The target, bacteriohemerythrin from Rhodoferax sp., had this sequence: MKDHHFGRYEERRWRPIVWTSELEVGVETIDKAHRELIELYNAVREASQLKDRAWTGVLLERLGNATAAHFEEEEMLMSGINYAQAPDHKEEHRKLLDEFAHQVDEWRDRHDSAELLCRFLYAWLHAHVAAMDSNLARLINDRLASGGGE

The starting design, an 88-residue minibinder, had this one: RREEDEELKRDYAEKLKKIFKRILSVRKELKEEFGERVSFSIVGDVRELYERLKNGDASVAKYERVLEIFEDVLDYLEMRLEYRESRR

This is the structural model for those sequences.
Amino acid sequence: MKDHHFGRYEERRWRPIVWTSELEVGVETIDKAHRELIELYNAVREASQLKDRAWTGVLLERLGNATAAHFEEEEMLMSGINYAQAPDHKEEHRKLLDEFAHQVDEWRDRHDSAELLCRFLYAWLHAHVAAMDSNLARLINDRLASGGGE
Amino acid sequence: RREEDEELKRDYAEKLKKIFKRILSVRKELKEEFGERVSFSIVGDVRELYERLKNGDASVAKYERVLEIFEDVLDYLEMRLEYRESRR
């Protein structure tokens, strides 16, 4: 094979997500939850690299629960500011939770490493944090400023 | 010169369009050839990032970060496609 497309992909898989202030959106509850999800992703990645399937399974359950709780918090915030795109975002949350459950089931059934699952989580966390955080956080902060946030 | 930044942003936007089309193509291929459902939530997030860049508020650095995210999503989808193709 003459092109190294897949070589680049191999170099980027299994990377931890490093928490930096660039990931912060300025809403404390959202930032705290995003940090927790990233820390759980990093723990899943480490457990899977050590081939500790039992611990990986425990961490995946924790990550799923934390993700669902975080989505409930975001949905409450969206309701609190009458976010116009709330129905679309709620549907995106539901579909993501379904995909996460599907990926965990495939990992369980195949008895392989969690590499594909970790790449899903890595890509999703970056895309979701970048997309959701800037728009929703901006509108929340705008609402607080105009609503008389004491 | 500021015109050089605008030319660079146009180049990045063109790359983003190509990557997005590839993302949609790989997702469609996974569904049609392998019955593999891929969450459109990832695609929805990627589309939202692209639309915000088109509003003209973003720096060159923001374009570079969004490009990185698009490449990561495409990497995941292509890896998933290759996995299915190798599974016979």

The site was a largely helical surface, where the target's Leu116, Phe120, Trp124, Ala127 and Ala130 formed a nonpolar strip bordered by Arg12, Glu92, Glu106 and Arg110. The binder lay against it with its second and third helices. All structures were modeled, and the binding outcomes were predicted from them, not measured.

The first candidate, Arg52Tyr, replaced a second-helix arginine that hydrogen-bonded to target Ser134 and the backbone of Ala130. It gave a large predicted gain and became the baseline. Tyrosine lost both bonds but still lay against Ser134, while binder Val38, Ile42 and Glu48 gained contact with target Glu99, Ala123 and Asn135, respectively. The ring may have let the whole helix settle better.

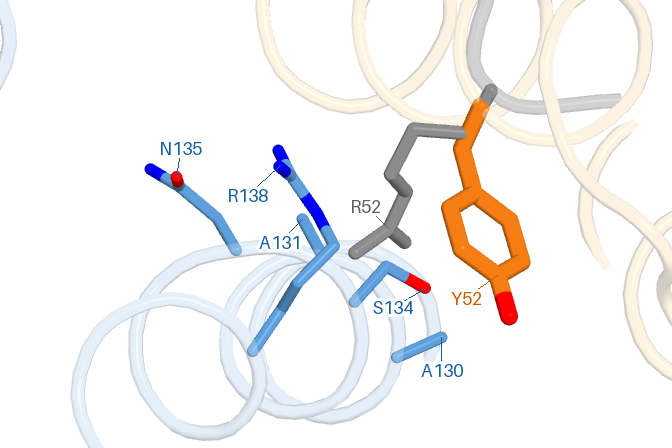
Arg52Tyr near target Ala130 and Ser134, with the old side chain gray, the new one orange and target residues blue. The close-ups each come from a single predicted structure, whose polar contacts are dashed; the text goes by what most predictions agree on, which may be fewer bonds.

Asp45Lys reversed a second-helix charge resting against target Ala127 and Ala131. It was predicted to destabilize the complex greatly. Lysine kept only Ala131, and binder Val38, Glu48 and Leu49 lost contacts, suggesting that the longer side chain unsettled the helix in this background.

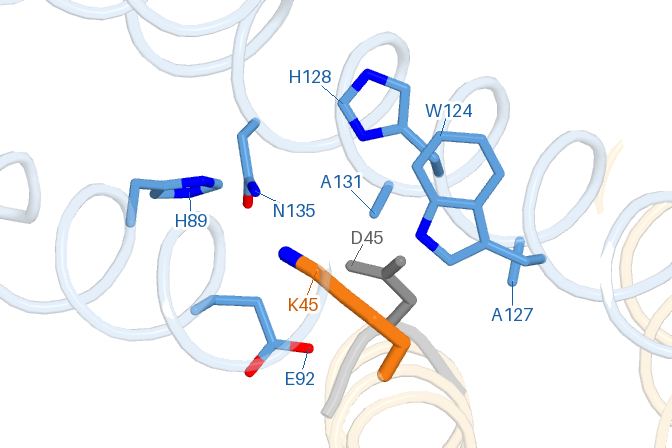
Asp45Lys beside target Ala127 and Ala131.

Phe40Arg + Arg87Lys changed a second-helix ring that grazed target Glu92, and a third-helix arginine that paired with target Asp112 near Arg110. By the model, binding was far less likely. No reliable placement emerged, so neither mutation could be singled out.

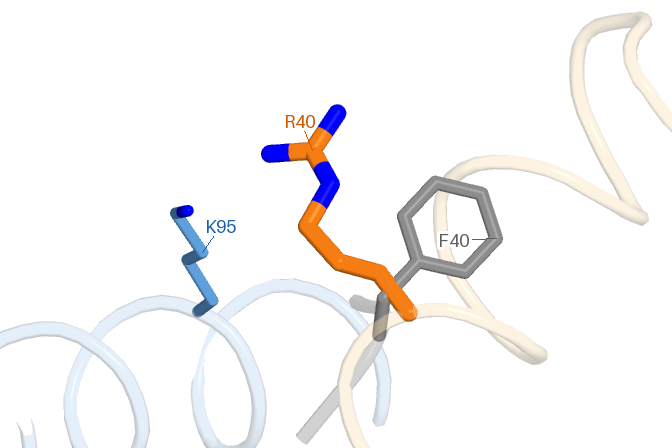
Phe40Arg near target Lys95.

Glu82Leu removed a third-helix charge with no consistent target partner. The predicted loss was large. Leucine reached target Phe6, while binder Val38 left target Glu99, an exchange that hardly explained so steep a drop.

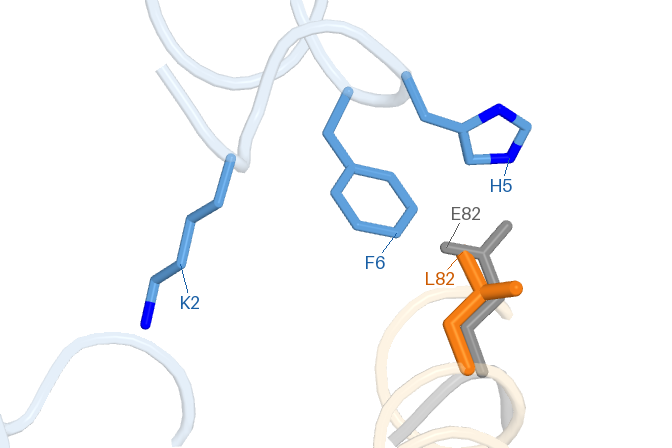
Glu82Leu with target Lys2, His5 and Phe6.

Glu48Asp + Arg80Lys shortened a second-helix acid hydrogen-bonded to target Asn135, and swapped a third-helix arginine that paired with target Glu106 and leaned on Leu116. Predicted binding was essentially unchanged, and the baseline stayed. Asp48 only brushed target His89, but Lys80 kept Leu116 and paired with target Glu99, while binder Tyr52 gained a hydrogen bond to target Arg138. The new interactions probably offset the lost ones.

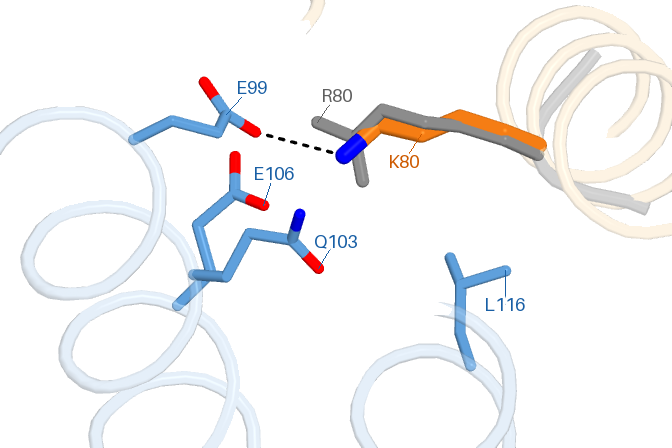
Arg80Lys among target Glu99, Glu106 and Leu116.

Arg80Met put a neutral chain in place of that arginine beside Glu106 and Leu116. A large predicted loss followed. Methionine still touched Leu116 but could form no salt bridge, and binder Val38 lost target Glu99. Although binder Glu71 gained a bridge to target Arg12, the acidic patch seemed to need a positive partner at position 80.

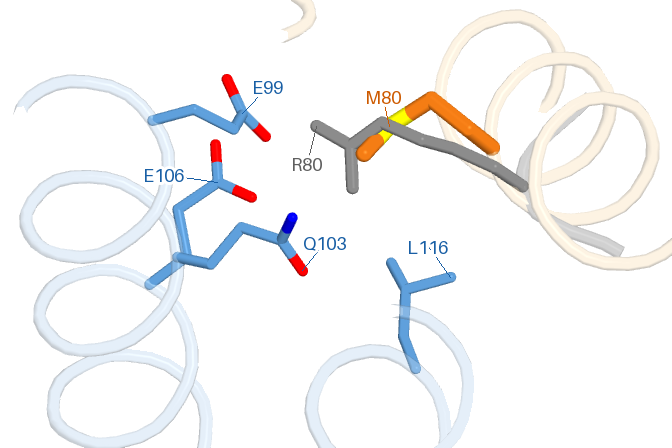
Arg80Met beside target Glu106 and Leu116.

Tyr52His + Tyr76Trp altered the ring against target Ser134 and a third-helix ring that lay on target Leu116, Arg119 and Phe120 while hydrogen-bonding to Gln103. The candidate was much less likely to bind, by the model, and its position was uncertain. Tryptophan is bulkier and lacks the hydroxyl, which may have mattered, but the two effects were inseparable.

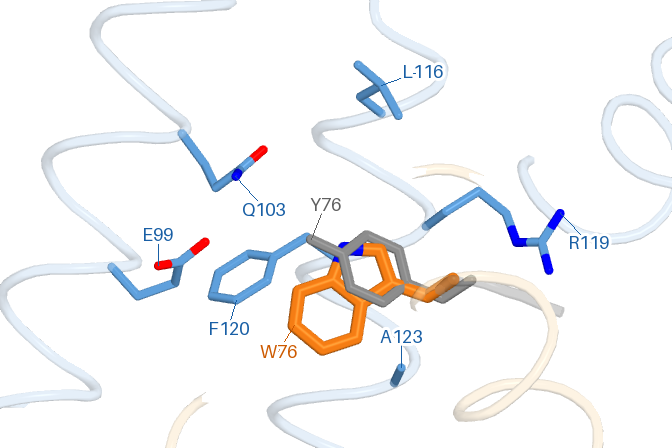
Tyr76Trp among target Gln103, Leu116, Arg119 and Phe120.

Ser39Thr + Arg80Ala changed a loop serine that skimmed target Glu99 and truncated the arginine paired with Glu106. The pair was predicted to destabilize the complex severely, leaving no trustworthy arrangement. Losing the charge at 80 was a plausible cause, though threonine may have contributed.

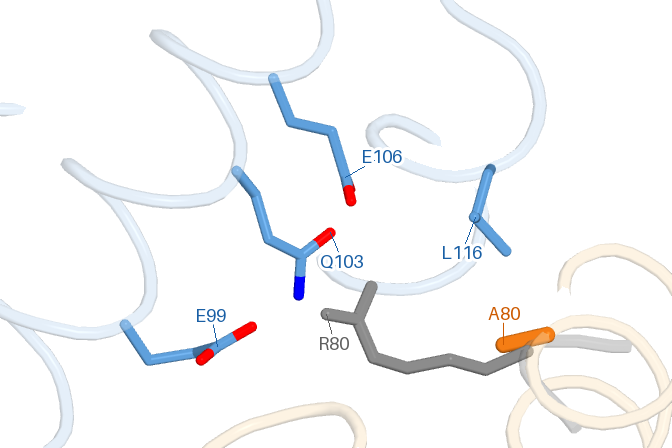
Arg80Ala laid onto the baseline's pose, near target Glu106 and Leu116.

Lys62Ser shortened a third-helix lysine that formed a salt bridge with target Asp133 and a hydrogen bond with Ser134. The model predicted a large loss. Serine, probably too short to reach across, made no lasting contact. Binder Glu48 also lost its packing against target Asn135, and binder Arg65 its bond to the backbone of target Glu22.

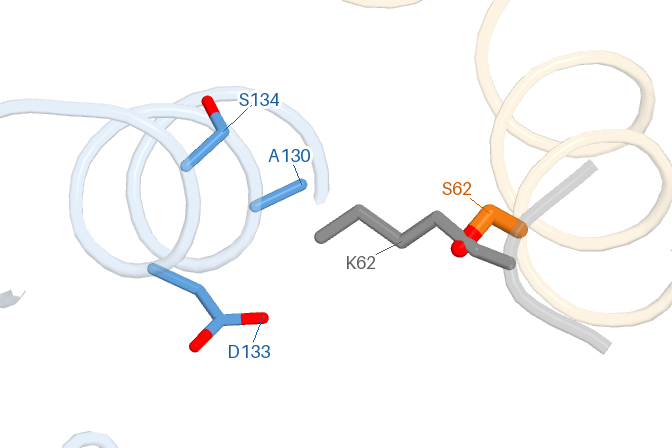
Lys62Ser opposite target Asp133 and Ser134.

Asp45Lys + Lys62Tyr replaced both the aspartate against target Ala127 and Ala131 and the lysine holding Asp133 and Ser134. Together they were predicted to stabilize the complex, and both entered the baseline. Lys45 now bridged to target Glu92, and Tyr62 hydrogen-bonded to the backbone of target Ala130. Binder Leu49, Glu71 and Asp75 gained target Ala127, Arg12 and Tyr9, respectively. Since Asp45Lys alone had fared badly, tyrosine perhaps favored a seating in which the lysine could reach its partner.

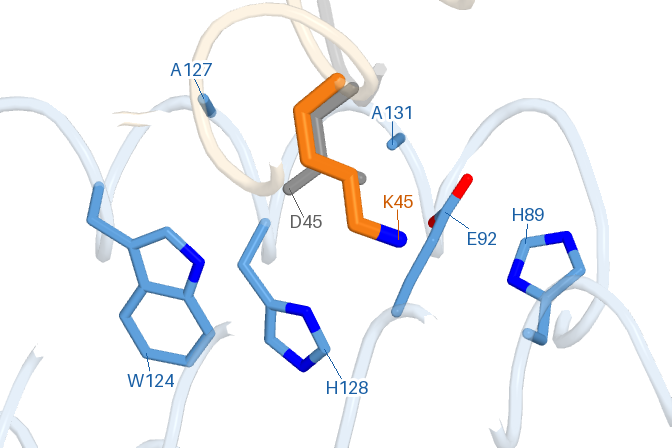
Asp45Lys with target Glu92, Ala127 and Ala131.

Glu64Arg + Ile69Thr changed two third-helix residues, a glutamate with no regular partner and an isoleucine nestled against target His126 and Ala127. Predicted binding fell sharply. Arg64 found no partner either, and Thr69 kept only Ala127. Reduced nonpolar packing was the likelier cause, though it was not isolated.

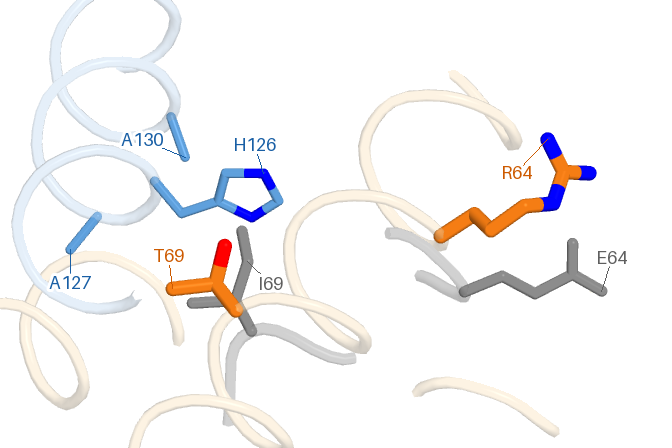
Glu64Arg + Ile69Thr with target His126, Ala127 and Ala130.

Ser41Val + Tyr76Trp enlarged a second-helix serine touching target Leu96 and the tyrosine bonded to target Gln103. The predicted loss was large, and the binder could not be placed with confidence. Added bulk at either position might have crowded the interface.

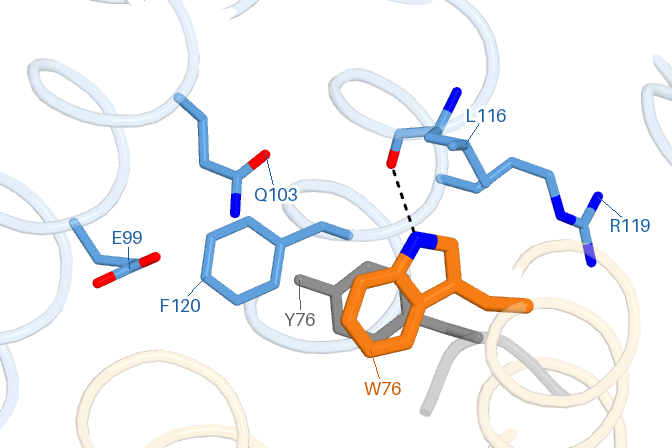
Tyr76Trp near target Gln103, Leu116 and Phe120.

Lys15Glu + Glu48Arg reversed two charges, one on the first helix without steady target contact, the other hydrogen-bonded to target Asn135 near Glu92. By the model, this candidate was far less likely to bind. Arg48 paired with Glu92, but binder Ile42, Tyr52 and Arg65 lost their interactions with target Phe120, Ser134 and Asp133, respectively. Either reversal could have disturbed the fit.

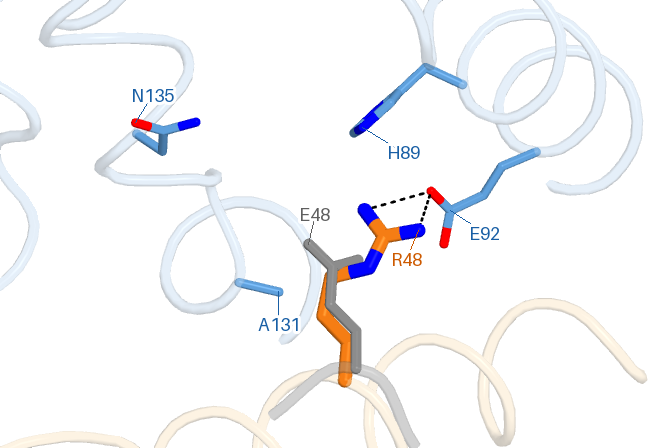
Glu48Arg near target Glu92 and Asn135.

Met79Ala trimmed a third-helix methionine lying across target Glu115, Leu116 and Arg119. It was predicted to destabilize the complex markedly. The binder shifted, Ala79 met target Tyr9, and binder Glu71 and Asp72 lost their bridges to target Arg12. Methionine's long side chain had apparently held the helix in register.

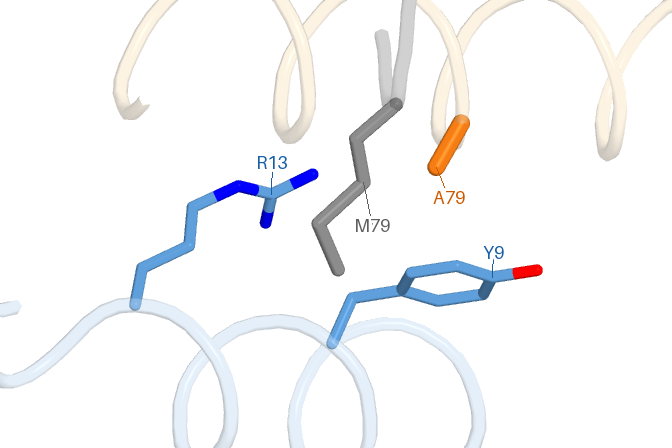
Met79Ala near target Tyr9 and Arg13, with the old binder laid onto the new pose.

Ser41Val changed only the serine against target Leu96. It brought a large predicted loss. Valine touched target Lys95 and Glu99 as well, but binder Ile42 lost target Ala123. The branched side chain may have propped its neighbor away from the nonpolar strip.

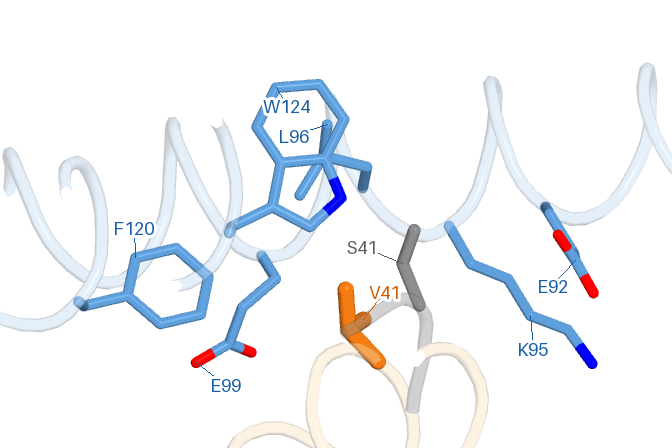
Ser41Val beside target Lys95, Leu96 and Glu99.

Ile69Thr + Tyr76Trp altered the isoleucine on target His126 and Ala127 and the tyrosine on target Leu116, Arg119 and Phe120. Modeled binding became far less likely, with no dependable geometry to inspect. Disturbing two packing points on one helix was a possible explanation.

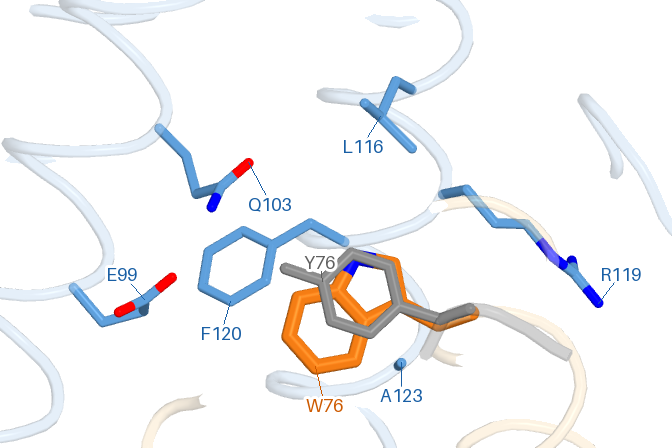
Tyr76Trp with target Leu116, Arg119, Phe120 and Ala123.

Ile69Thr + Arg80Asp combined that isoleucine mutation with a charge reversal at the bridge to target Glu106. The predicted loss was severe. The binder moved, Thr69 lost steady contact, and Asp80 kept only Leu116. Binder Leu49 and Tyr52 also lost packing. Repulsion from the target's glutamates probably contributed.

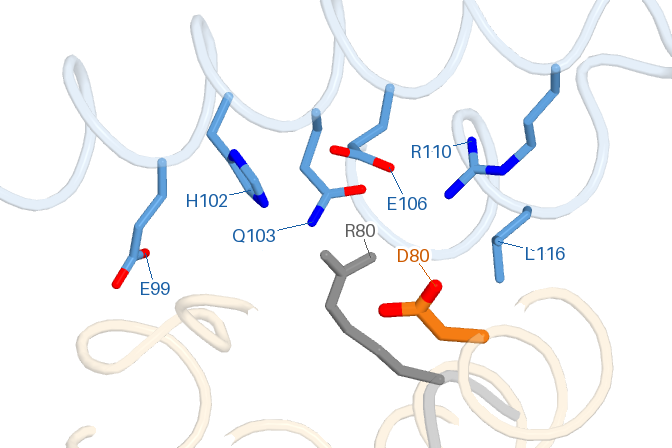
Arg80Asp among target Glu99, Glu106 and Leu116.

Lys15Glu alone reversed the first-helix lysine that had no consistent target partner. It was predicted to destabilize the complex strongly. Glu15 remained unengaged, while binder Asp75 traded target Tyr9 for a bridge to Arg12. The contacts did not explain the result.

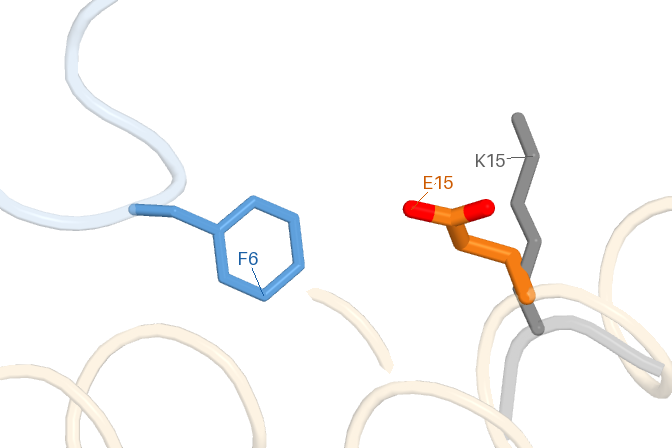
Lys15Glu shown with target Phe6.

Ile69Thr + Asp72Ala changed the isoleucine on His126 and Ala127, plus a third-helix aspartate that paired with target Arg12 and touched Tyr122. The outcome was a predicted loss. Thr69 hydrogen-bonded to His126 and kept Ala127, and Ala72 lay against target Tyr122 and Ala123. These contacts apparently could not repay the missing salt bridge and the packing lost by binder Ile42, Leu49 and Tyr52.

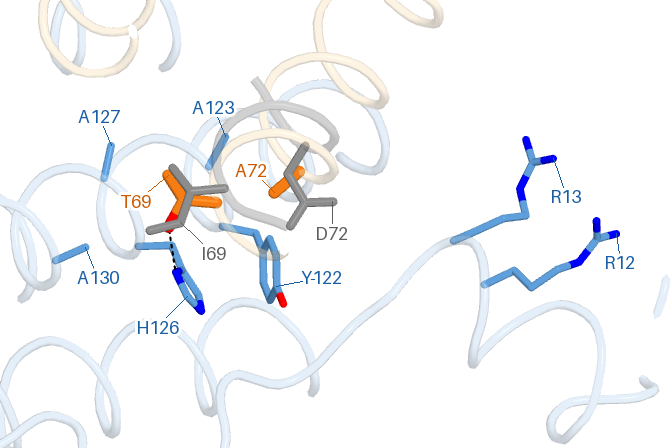
Ile69Thr + Asp72Ala near target Arg12, Tyr122 and His126.

The best design overall carried Asp45Lys + Arg52Tyr + Lys62Tyr, a large predicted gain over the start, with a confidently modeled interface. Its sequence was: RREEDEELKRDYAEKLKKIFKRILSVRKELKEEFGERVSFSIVGKVRELYEYLKNGDASVAYYERVLEIFEDVLDYLEMRLEYRESRR

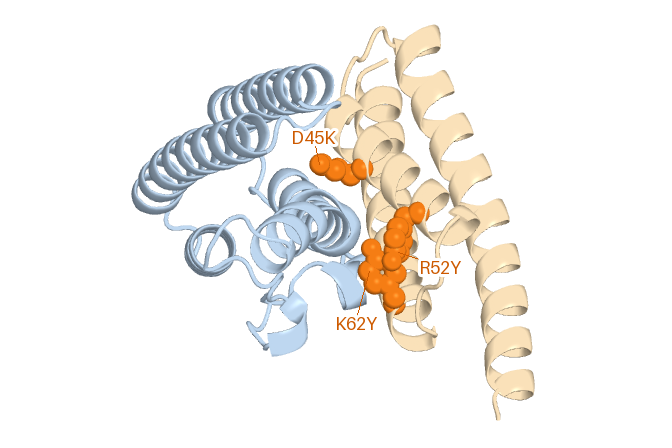
The final complex, with the target pale blue, the binder pale orange and the mutated side chains as orange spheres.

For this target, the predictions favored covering the nonpolar strip with binder Ile42, Leu49, Ile69, Tyr76 and Met79, with Tyr76 also bonding to target Gln103. Around that core they favored tyrosine at 52 against target Ser134, a small residue at 41, and a positive side chain at 80 facing target Glu99 or Glu106. The best design also kept acids at 71 and 72 opposite target Arg12. Lysine at 45, reaching target Glu92, was favored only alongside tyrosine at 62.

The predictions argued against alanine at 79, serine at 62, valine at 41 and removing the positive charge at 80. Threonine at 69 and tryptophan at 76 always accompanied predicted losses, though neither was tested alone. Even binder Lys15 and Glu82, without steady target contacts, were not free to change, and an added contact was no guarantee of a predicted gain.